The surface covered by the binder ran from the strands of the target, an Asgard group ribonucleoprotein, across a tyrosine-bearing loop and along a helix to its acidic C-terminal end. The binder was a 65-residue minibinder with two helices flanked by loops. All structures and outcomes here were predictions from models, and none was tested by experiment.

Target sequence: MSSTAGSRFFKEMSGLLDAKIKVITKTKIYEGTLLGFDRNTMSIVLSNAEDDEGIEYIKIIIFGNNILELIETGKAFDLKALSDDLAKLFPKGEVTYSPEARSIMVLNKIKVTEYGVEGTGPLAERVRQVYDRFVEKLEKETISEEEMRLE

Starting binder sequence: SILKRMSVLDLLRRMKALYKAIMAIPDKKSPESQALRRMWRATKRRLMLARKGYPGINPNDPAAQ

The predicted pose of the binder on its target:
């Protein structure tokens, strides 16, 4: 039983080898390619990694006691879906999504990213209302009400 | 400042991970539990700010370099 459960965990972890992952730690977020892991400590090695401050690492070892989550990276934030929502409210061609820049431009004035809405004024407030509804949906899909209300 | 470089989705995932870690510590008064709770509250505060027009720092923005 524990051997079978341990084998399944090992198989899942091995499946992440050479995959791009995001590692949430107590202090930083790292993204990089998983090169290996230590089954006893759950320490990991990432290659070609970058932290959330933009600092790059050829290799970095992150000790298991500092790791909160390992996430196989898919779409981090569905900016395409958000751009479609925005396009419903603005004239054709006024909402431009750039996958390369990970951003949406509205009327060449308001910039929307997975980090928030950049801009001021009534236009920005309209964009922010759409963004807020999108984020509320994302919250419900990502975290429970209980987890949002720490006692 | 690490929090300003996290996306909205990263912040949500961080809160979920911190909640799990906090619930794994029965003694709410322990220094470890209290430190995690401070991190959780700071993370939630950052999330609320991002929604109120104080966006985080986008690493893909050339101007942020």
């Amino acid at each position: 039983m524990s051997s079978t459960a341990g084998s399944r965990f090992f198989k899942e972890m091995s499946g992440l080898l050479d995959a791009k992952i995001k590692v949430i730690t107590k202090t930083k977020i790292y993204e990089g390619t998983l090169l290996g892991f230590d089954r006893n400590t759950m320490s990991i090695v990432l290659s070609n990694a970058e932290d959330d401050e933009g600092i790059e690492y050829i290799k970095i070892i992150i000790f298991g006691n500092n790791i909160l989550e390992l996430i196989e990276t898919g779409k981090a934030f569905d900016l395409k879906a958000l751009s479609d929502d925005l396009a419903k409210l603005f004239p054709k061609g006024e909402v431009t999504y750039s996958p390369e820049a990970r951003s949406i431009m509205v009327l060449n004035k308001i910039k929307v990213t997975e980090y928030g809405v950049e801009g001021t004024g009534p236009l920005a407030e309209r964009v922010r209302q759409v963004y807020d509804r999108f984020v509320e949906k994302l919250e419900k899909e990502t975290i429970s009400e209980e987890e949002m209300r720490l006692e | 400042s690490i929090l300003k470089r996290m996306s909205v989705l990263d912040l949500l995932r961080r809160m979920k991970a911190l909640y799990k870690a906090i619930m794994a510590i029965p003694d709410k008064k322990s220094p470890e539990s209290q430190a995690l709770r401070r991190m959780w509250r700071a993370t939630k505060r950052r999330l609320m700010l991002a929604r109120k027009g104080y966006p985080g720092i986008n690493p893909n923005d050339p101007a942020a370099q």

At the outset, the binder's first helix began against target Glu114 and Tyr115 and extended toward the target's C-terminus. Its second helix also met that terminus and the target's helical face, while its trailing loop lay along target Tyr115 to Glu118. Each trial altered the baseline, meaning the best binder so far, and was judged against it.

Trial 1 changed serine 7 to lysine, which in silico was expected to lower affinity sharply. Binder Ser7 had rested against target Glu114 and Tyr115 just before the first helix, and the variant could not be placed reliably on the target. A long side chain may not have fitted there, but no dependable new contacts were available to confirm this.

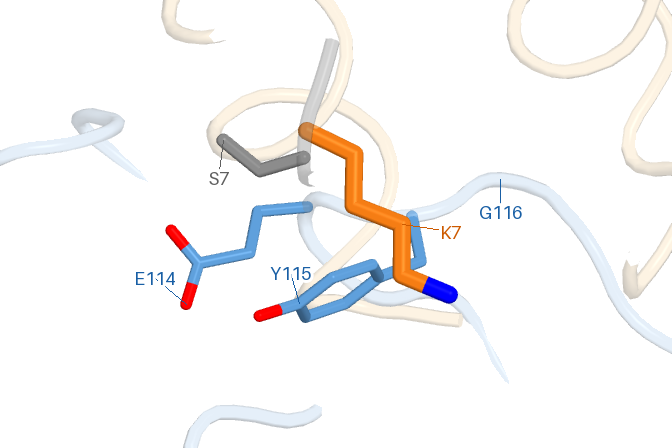
Serine 7 (gray) to lysine (orange), with the variant laid onto the baseline pose and target Glu114, Tyr115 and Gly116 in blue. Here and below, any dashes link polar atoms that lie close in one sampled model; the text follows the consensus of the predictions, so the two can differ.

Trial 2, tyrosine 19 to threonine with alanine 50 to methionine, was annotated as affinity-lowering in the prediction. In the first helix, binder Tyr19 had hydrogen-bonded to target Glu146 and touched Glu147 and Leu150, whereas threonine reached only Glu147. In the second helix, Met50 settled against target Tyr115, and the pose shifted. Losing the ring was a plausible cost, though the substitutions were not separated, and neither was kept.

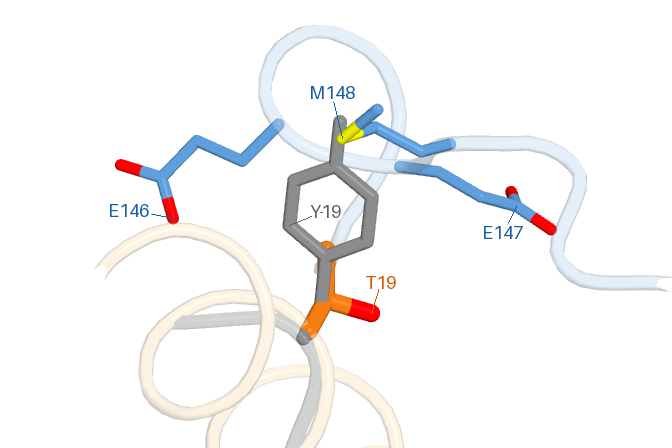
Tyrosine 19 to threonine near target Glu146, Glu147 and Met148, with the old binder laid onto the new pose.

In trial 3, the predicted effect of arginine 51 to lysine on binding was an improvement. From the second helix, arginine had formed salt bridges with target Asp132, Glu136 and Glu139 and touched Val135. Lysine retained the Glu139 bridge, and its backbone hydrogen-bonded to target Arg128. The slimmer cation may have let the helix sit better despite the lost bridges. This variant became the baseline.

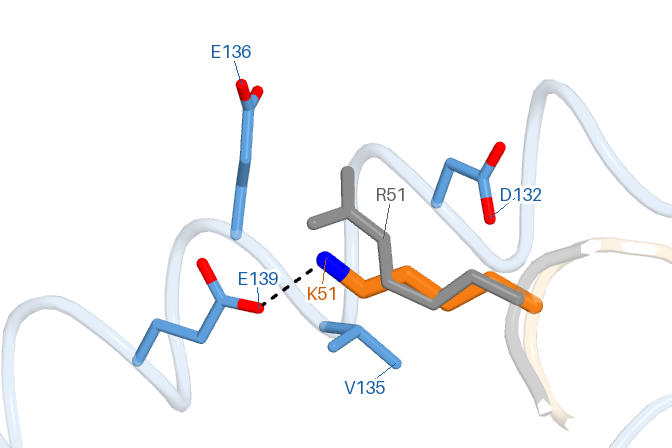
Arginine 51 to lysine, beside target Asp132, Val135, Glu136 and Glu139.

Trial 4 changed methionine 23 to leucine, which in silico was expected to leave affinity about the same. This first-helix methionine had only grazed target Leu150, and leucine made no consistent contact, suggesting that little was at stake at this edge of the interface. The baseline kept Met23.

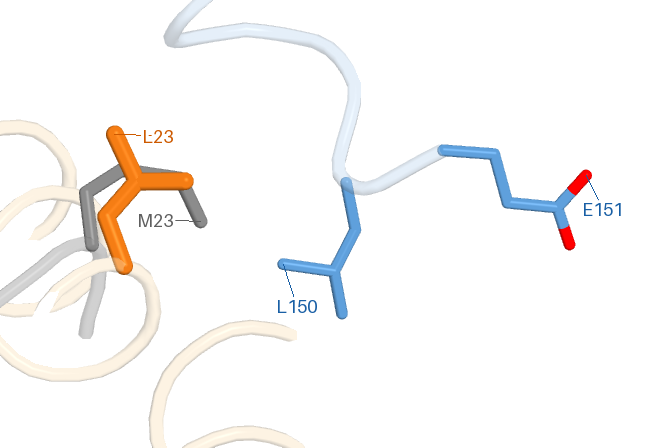
Methionine 23 to leucine, near target Leu150 and Glu151.

Trial 5, methionine 15 to glutamine, was annotated as strongly affinity-lowering by the model. Binder Met15, in the first helix, had lain against target Met148. Glutamine touched both Met148 and Ile143, but placing a polar amide among these hydrophobic side chains probably cost more in lost hydration than the contact returned. The substitution was dropped.

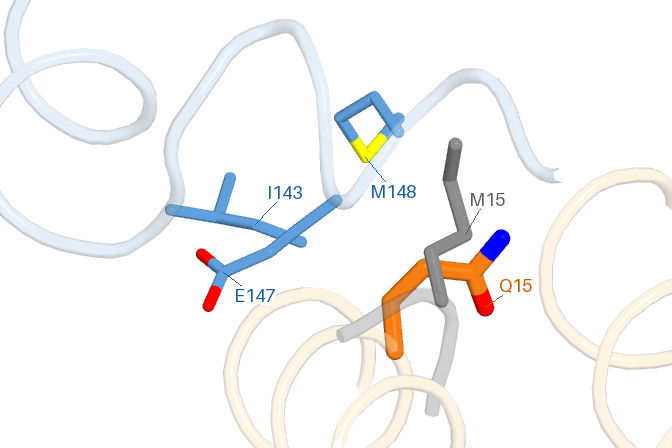
Methionine 15 to glutamine, beside target Ile143, Glu147 and Met148.

In trial 6, the computed effect of arginine 13 to glutamine with lysine 51 to arginine was a reduction in binding. Binder Arg13, in the first helix, had touched target Ile71 and hydrogen-bonded to the Lys75 backbone; glutamine merely brushed target Thr142. Binder Arg51 regained target Asp132 and Val135 but lacked the backbone bond to Arg128. Because this reversed an earlier gain, the cost of Gln13 itself was unclear. Neither substitution was kept.

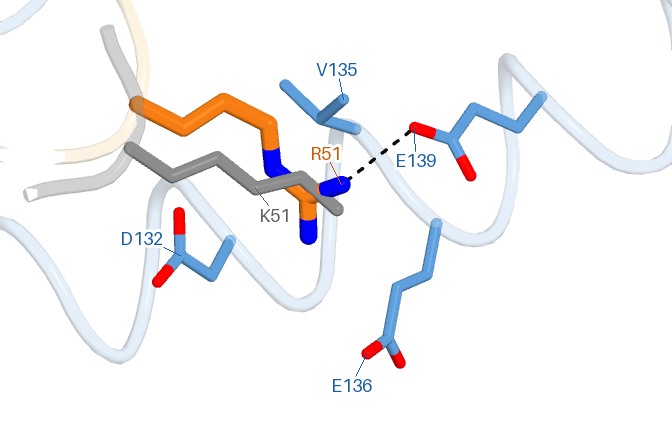
Lysine 51 to arginine, beside target Asp132, Val135, Glu136 and Glu139.

Trial 7 changed alanine 50 to isoleucine, which in silico was expected to raise affinity. Alanine had scarcely reached target Tyr115, Gly116 and Val117, while isoleucine sat against Tyr115. Added hydrophobic surface beside that ring seemed to outweigh the contacts that the binder's trailing loop lost with target Ala101 and Arg102. Ile50 joined Lys51 in the baseline.

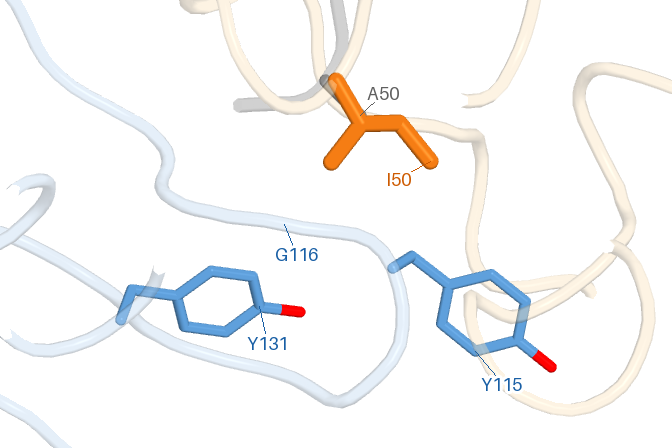
Alanine 50 to isoleucine, beside target Tyr115, Gly116 and Tyr131.

Trial 8, lysine 16 to tyrosine, was predicted to be strongly affinity-lowering. From the first helix, binder Lys16 had lain along target Ile143 and formed a salt bridge with Glu147. Tyrosine still touched Glu147 but offered no positive charge, the likely reason for the decline. Binder Arg13 also lost its bond to the target backbone. Lys16 stayed.

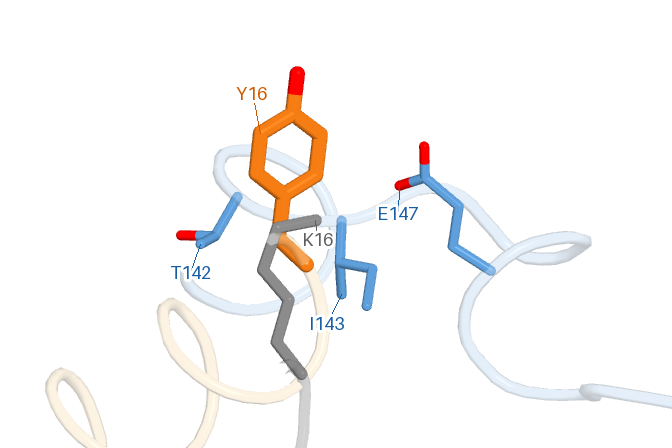
Lysine 16 to tyrosine, beside target Thr142, Ile143 and Glu147.

In trial 9, the modelled effect of aspartate 10 to glutamate with proline 59 to methionine was an improvement in binding. Binder Asp10, in the first helix, had no stable partner in the baseline, whereas glutamate, longer by a methylene, hydrogen-bonded to target Thr33, Ser47 and Asn48. In the trailing loop, Met59 touched target Tyr115 as proline had. The new bonds offered an explanation, but this trial could not divide the credit. Both substitutions entered the baseline.

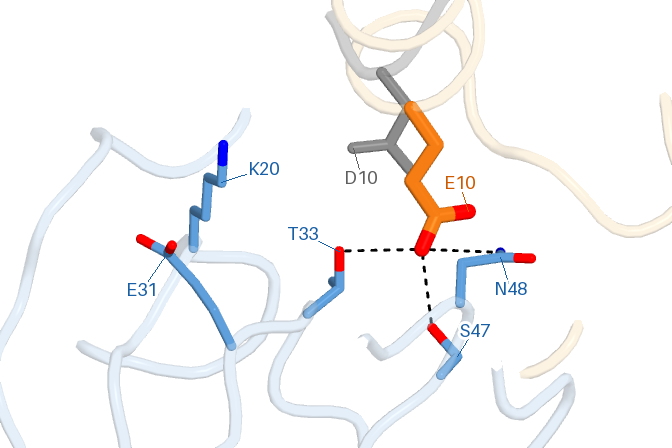
Aspartate 10 to glutamate, near target Lys20, Glu31, Thr33, Ser47 and Asn48.

Trial 10 changed valine 8 to glutamine, which in silico was expected to lower affinity greatly. At the start of the first helix, binder Val8 had nestled against target Tyr131 and Val135, its backbone bonded to that of Glu114. Glutamine preserved all this and also reached target Phe77, so lost contacts did not explain the result. Burial of an amide in a hydrophobic patch was the likelier cause, and Val8 was retained.

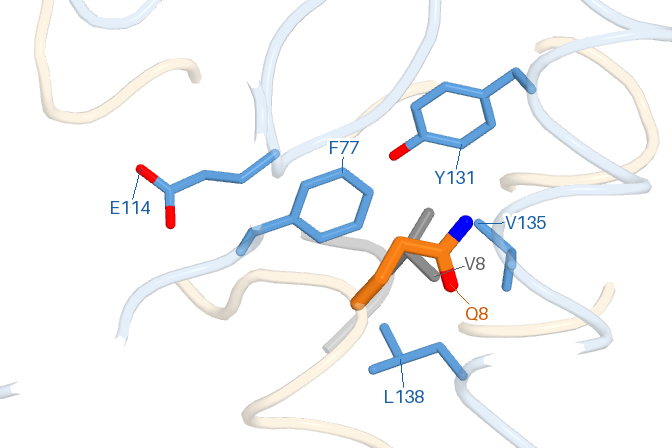
Valine 8 to glutamine, among target Phe77, Glu114, Tyr131, Val135 and Leu138.

Trial 11, lysine 51 to arginine on its own, was annotated as affinity-lowering in the prediction. Lysine had touched target Asp132 and paired with Glu139. Arginine formed salt bridges with both and added contact with target Val135, while binder Pro55 lost target Gly116. These contacts did not readily explain the outcome, but it agreed with trial 3, and Lys51 remained.

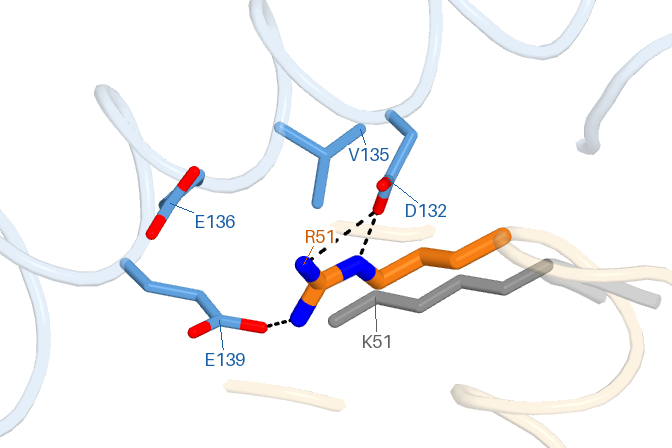
Lysine 51 to arginine, with target Asp132, Val135, Glu136 and Glu139.

In trial 12, the predicted effect of methionine 59 to aspartate on binding was a reduction. Methionine had leaned on target Tyr115, but aspartate left it and only skimmed target Lys59. Neighbouring binder Asn60 lost its contact with target Arg102 and its hydrogen bond to Glu114. A short, charged side chain appeared less able to hold this loop against the aromatic ring, and Met59 stayed.

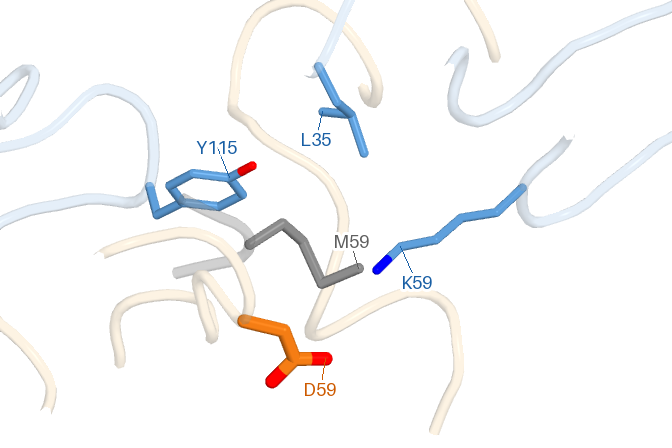
Methionine 59 to aspartate, near target Leu35, Lys59 and Tyr115.

Trial 13 changed methionine 15 to phenylalanine, which in silico was expected to lower affinity. The ring kept contact with target Met148 and added Ile143, but nearby contacts rearranged, with binder Lys16 losing target Ile143 and binder Leu9 losing target Leu138. The penalty was milder than with glutamine, suggesting that the site favored a nonpolar residue and also a slender, flexible one. The baseline was unchanged.

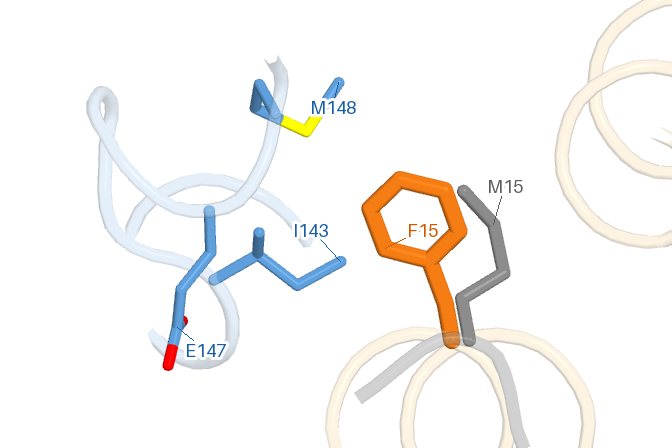
Methionine 15 to phenylalanine, beside target Ile143, Glu147 and Met148.

Trial 14, leucine 12 to asparagine, was annotated as strongly affinity-lowering by the model. Binder Leu12, in the first helix, had fitted against target Glu139 and Thr142, whereas asparagine touched Ile143 instead. Binder Met15 lost target Met148, and binder Lys51 lost its salt bridge to target Glu139. Leucine's nonpolar bulk may have kept these neighbouring contacts aligned. The substitution was discarded.

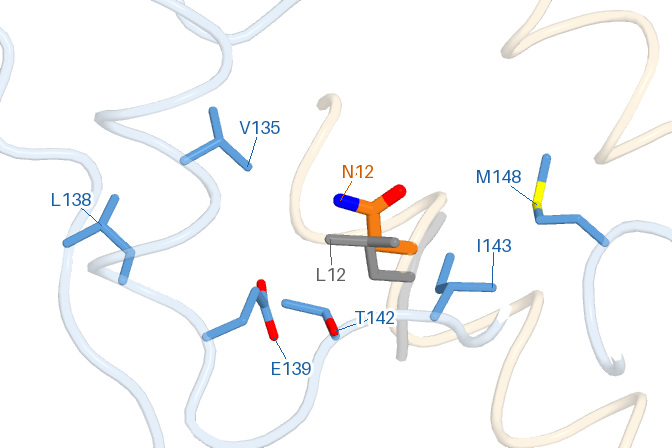
Leucine 12 to asparagine, among target Leu138, Glu139, Thr142, Ile143 and Met148.

In trial 15, the computed effect of proline 55 to arginine on binding was a large reduction. In the trailing loop, binder Pro55 had lain across target Gly116, Val117 and Glu118, while arginine made only glancing contact with Val117. Target Tyr115 also lost its backbone hydrogen bond with binder Gly56 and its contact with binder Met59. Proline's compact, rigid ring probably shaped the loop to match the target, and it was kept.

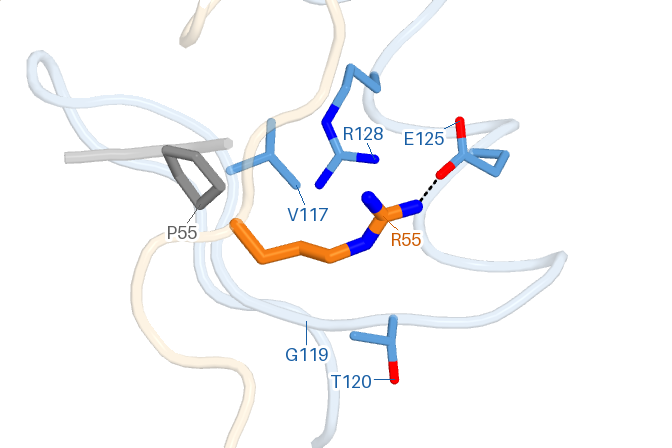
Proline 55 to arginine near target Val117, Gly119, Thr120, Glu125 and Arg128, with the old binder laid onto the new pose.

Trial 16 changed lysine 51 to tyrosine, which in silico was expected to lower affinity substantially. Tyrosine touched target Asp132 and Val135 but exchanged the Glu139 salt bridge for a hydrogen bond, and binder Pro55 slipped off target Gly116 and Val117. Since arginine had cost less, both positive charge and modest bulk seemed to matter at this acidic patch. The baseline kept lysine.

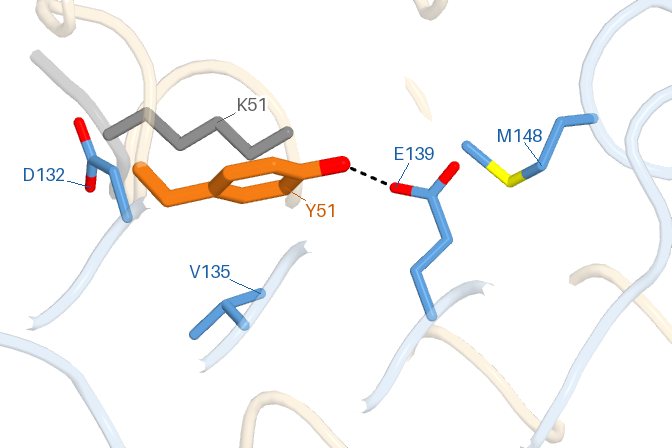
Lysine 51 to tyrosine, with target Asp132, Val135, Glu139 and Met148.

Trial 17, glutamate 10 to aspartate, was predicted to be affinity-lowering. The shorter acid gave up the hydrogen bonds to target Thr33, Ser47 and Asn48, instead pairing with target Lys22 and touching Ile29. With binder Met59 still present, this reversal isolated a contribution from Glu10, probably through its longer reach. Glutamate was retained.

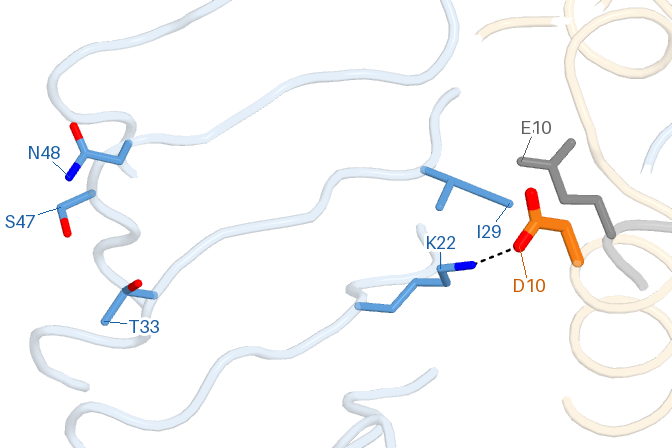
Glutamate 10 to aspartate, near target Lys22, Ile29, Thr33, Ser47 and Asn48.

In trial 18, the modelled effect of serine 7 to glutamine on binding was a large reduction. Serine had sat against target Glu114 and Tyr115, and, as with lysine, the variant yielded no trustworthy placement. Glutamine is neutral, so size, or loss of serine's ability to cap a helix, seemed a better explanation than charge. Ser7 stayed.

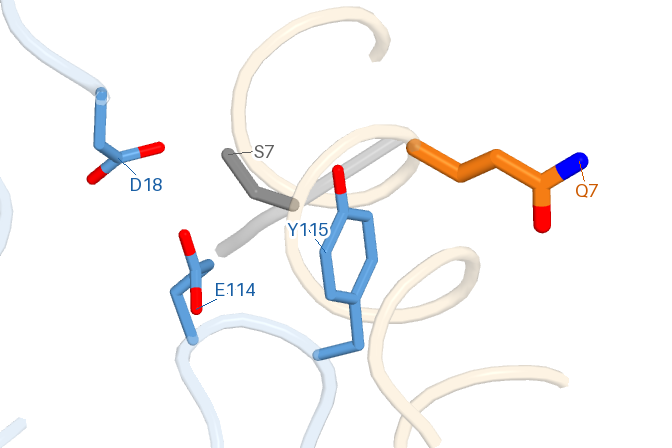
Serine 7 to glutamine near target Asp18, Glu114 and Tyr115, with the variant laid onto the baseline pose.

The best design overall came from trial 9 and carried aspartate 10 to glutamate, alanine 50 to isoleucine, arginine 51 to lysine and proline 59 to methionine. It was predicted to bind far better than the starting design, with a confidently modelled interface.

Final binder sequence: SILKRMSVLELLRRMKALYKAIMAIPDKKSPESQALRRMWRATKRRLMLIKKGYPGINMNDPAAQ

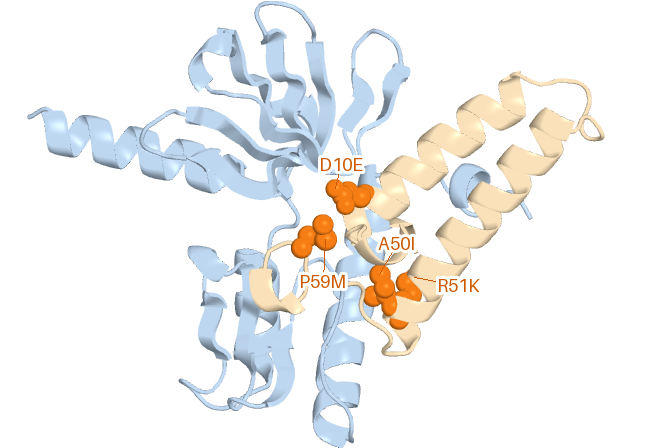
The final complex, with the target in pale blue, the binder in pale orange and side chains that differ from the start as orange spheres.

The predictions favored a binder that entered its first helix through the small Ser7 and then presented nonpolar side chains: Val8 to target Tyr131 and Val135, Leu12 to target Glu139 and Thr142, and flexible Met15 to target Met148. Around these, they favored Glu10, long enough to reach target Thr33, Ser47 and Asn48, and lysines at 16 and 51 to pair with target Glu147 and Glu139. The target loop around Tyr115 was best matched by binder Ile50, a rigid Pro55 and a nonpolar residue at 59, although methionine was never compared with proline there in isolation. Binder Tyr19 and Trp40 covered the target's C-terminal end, but the former was changed only in a pair and the latter not at all.

The predictions disfavored long side chains at binder position 7, polar amides at 8, 12 and 15, aromatic replacements at 15, 16 and 51, aspartate at 10 and 59, and arginine at 51 and 55. Added contacts alone were a poor guide to predicted affinity, which appeared to depend more on each side chain's size and polarity suiting its site.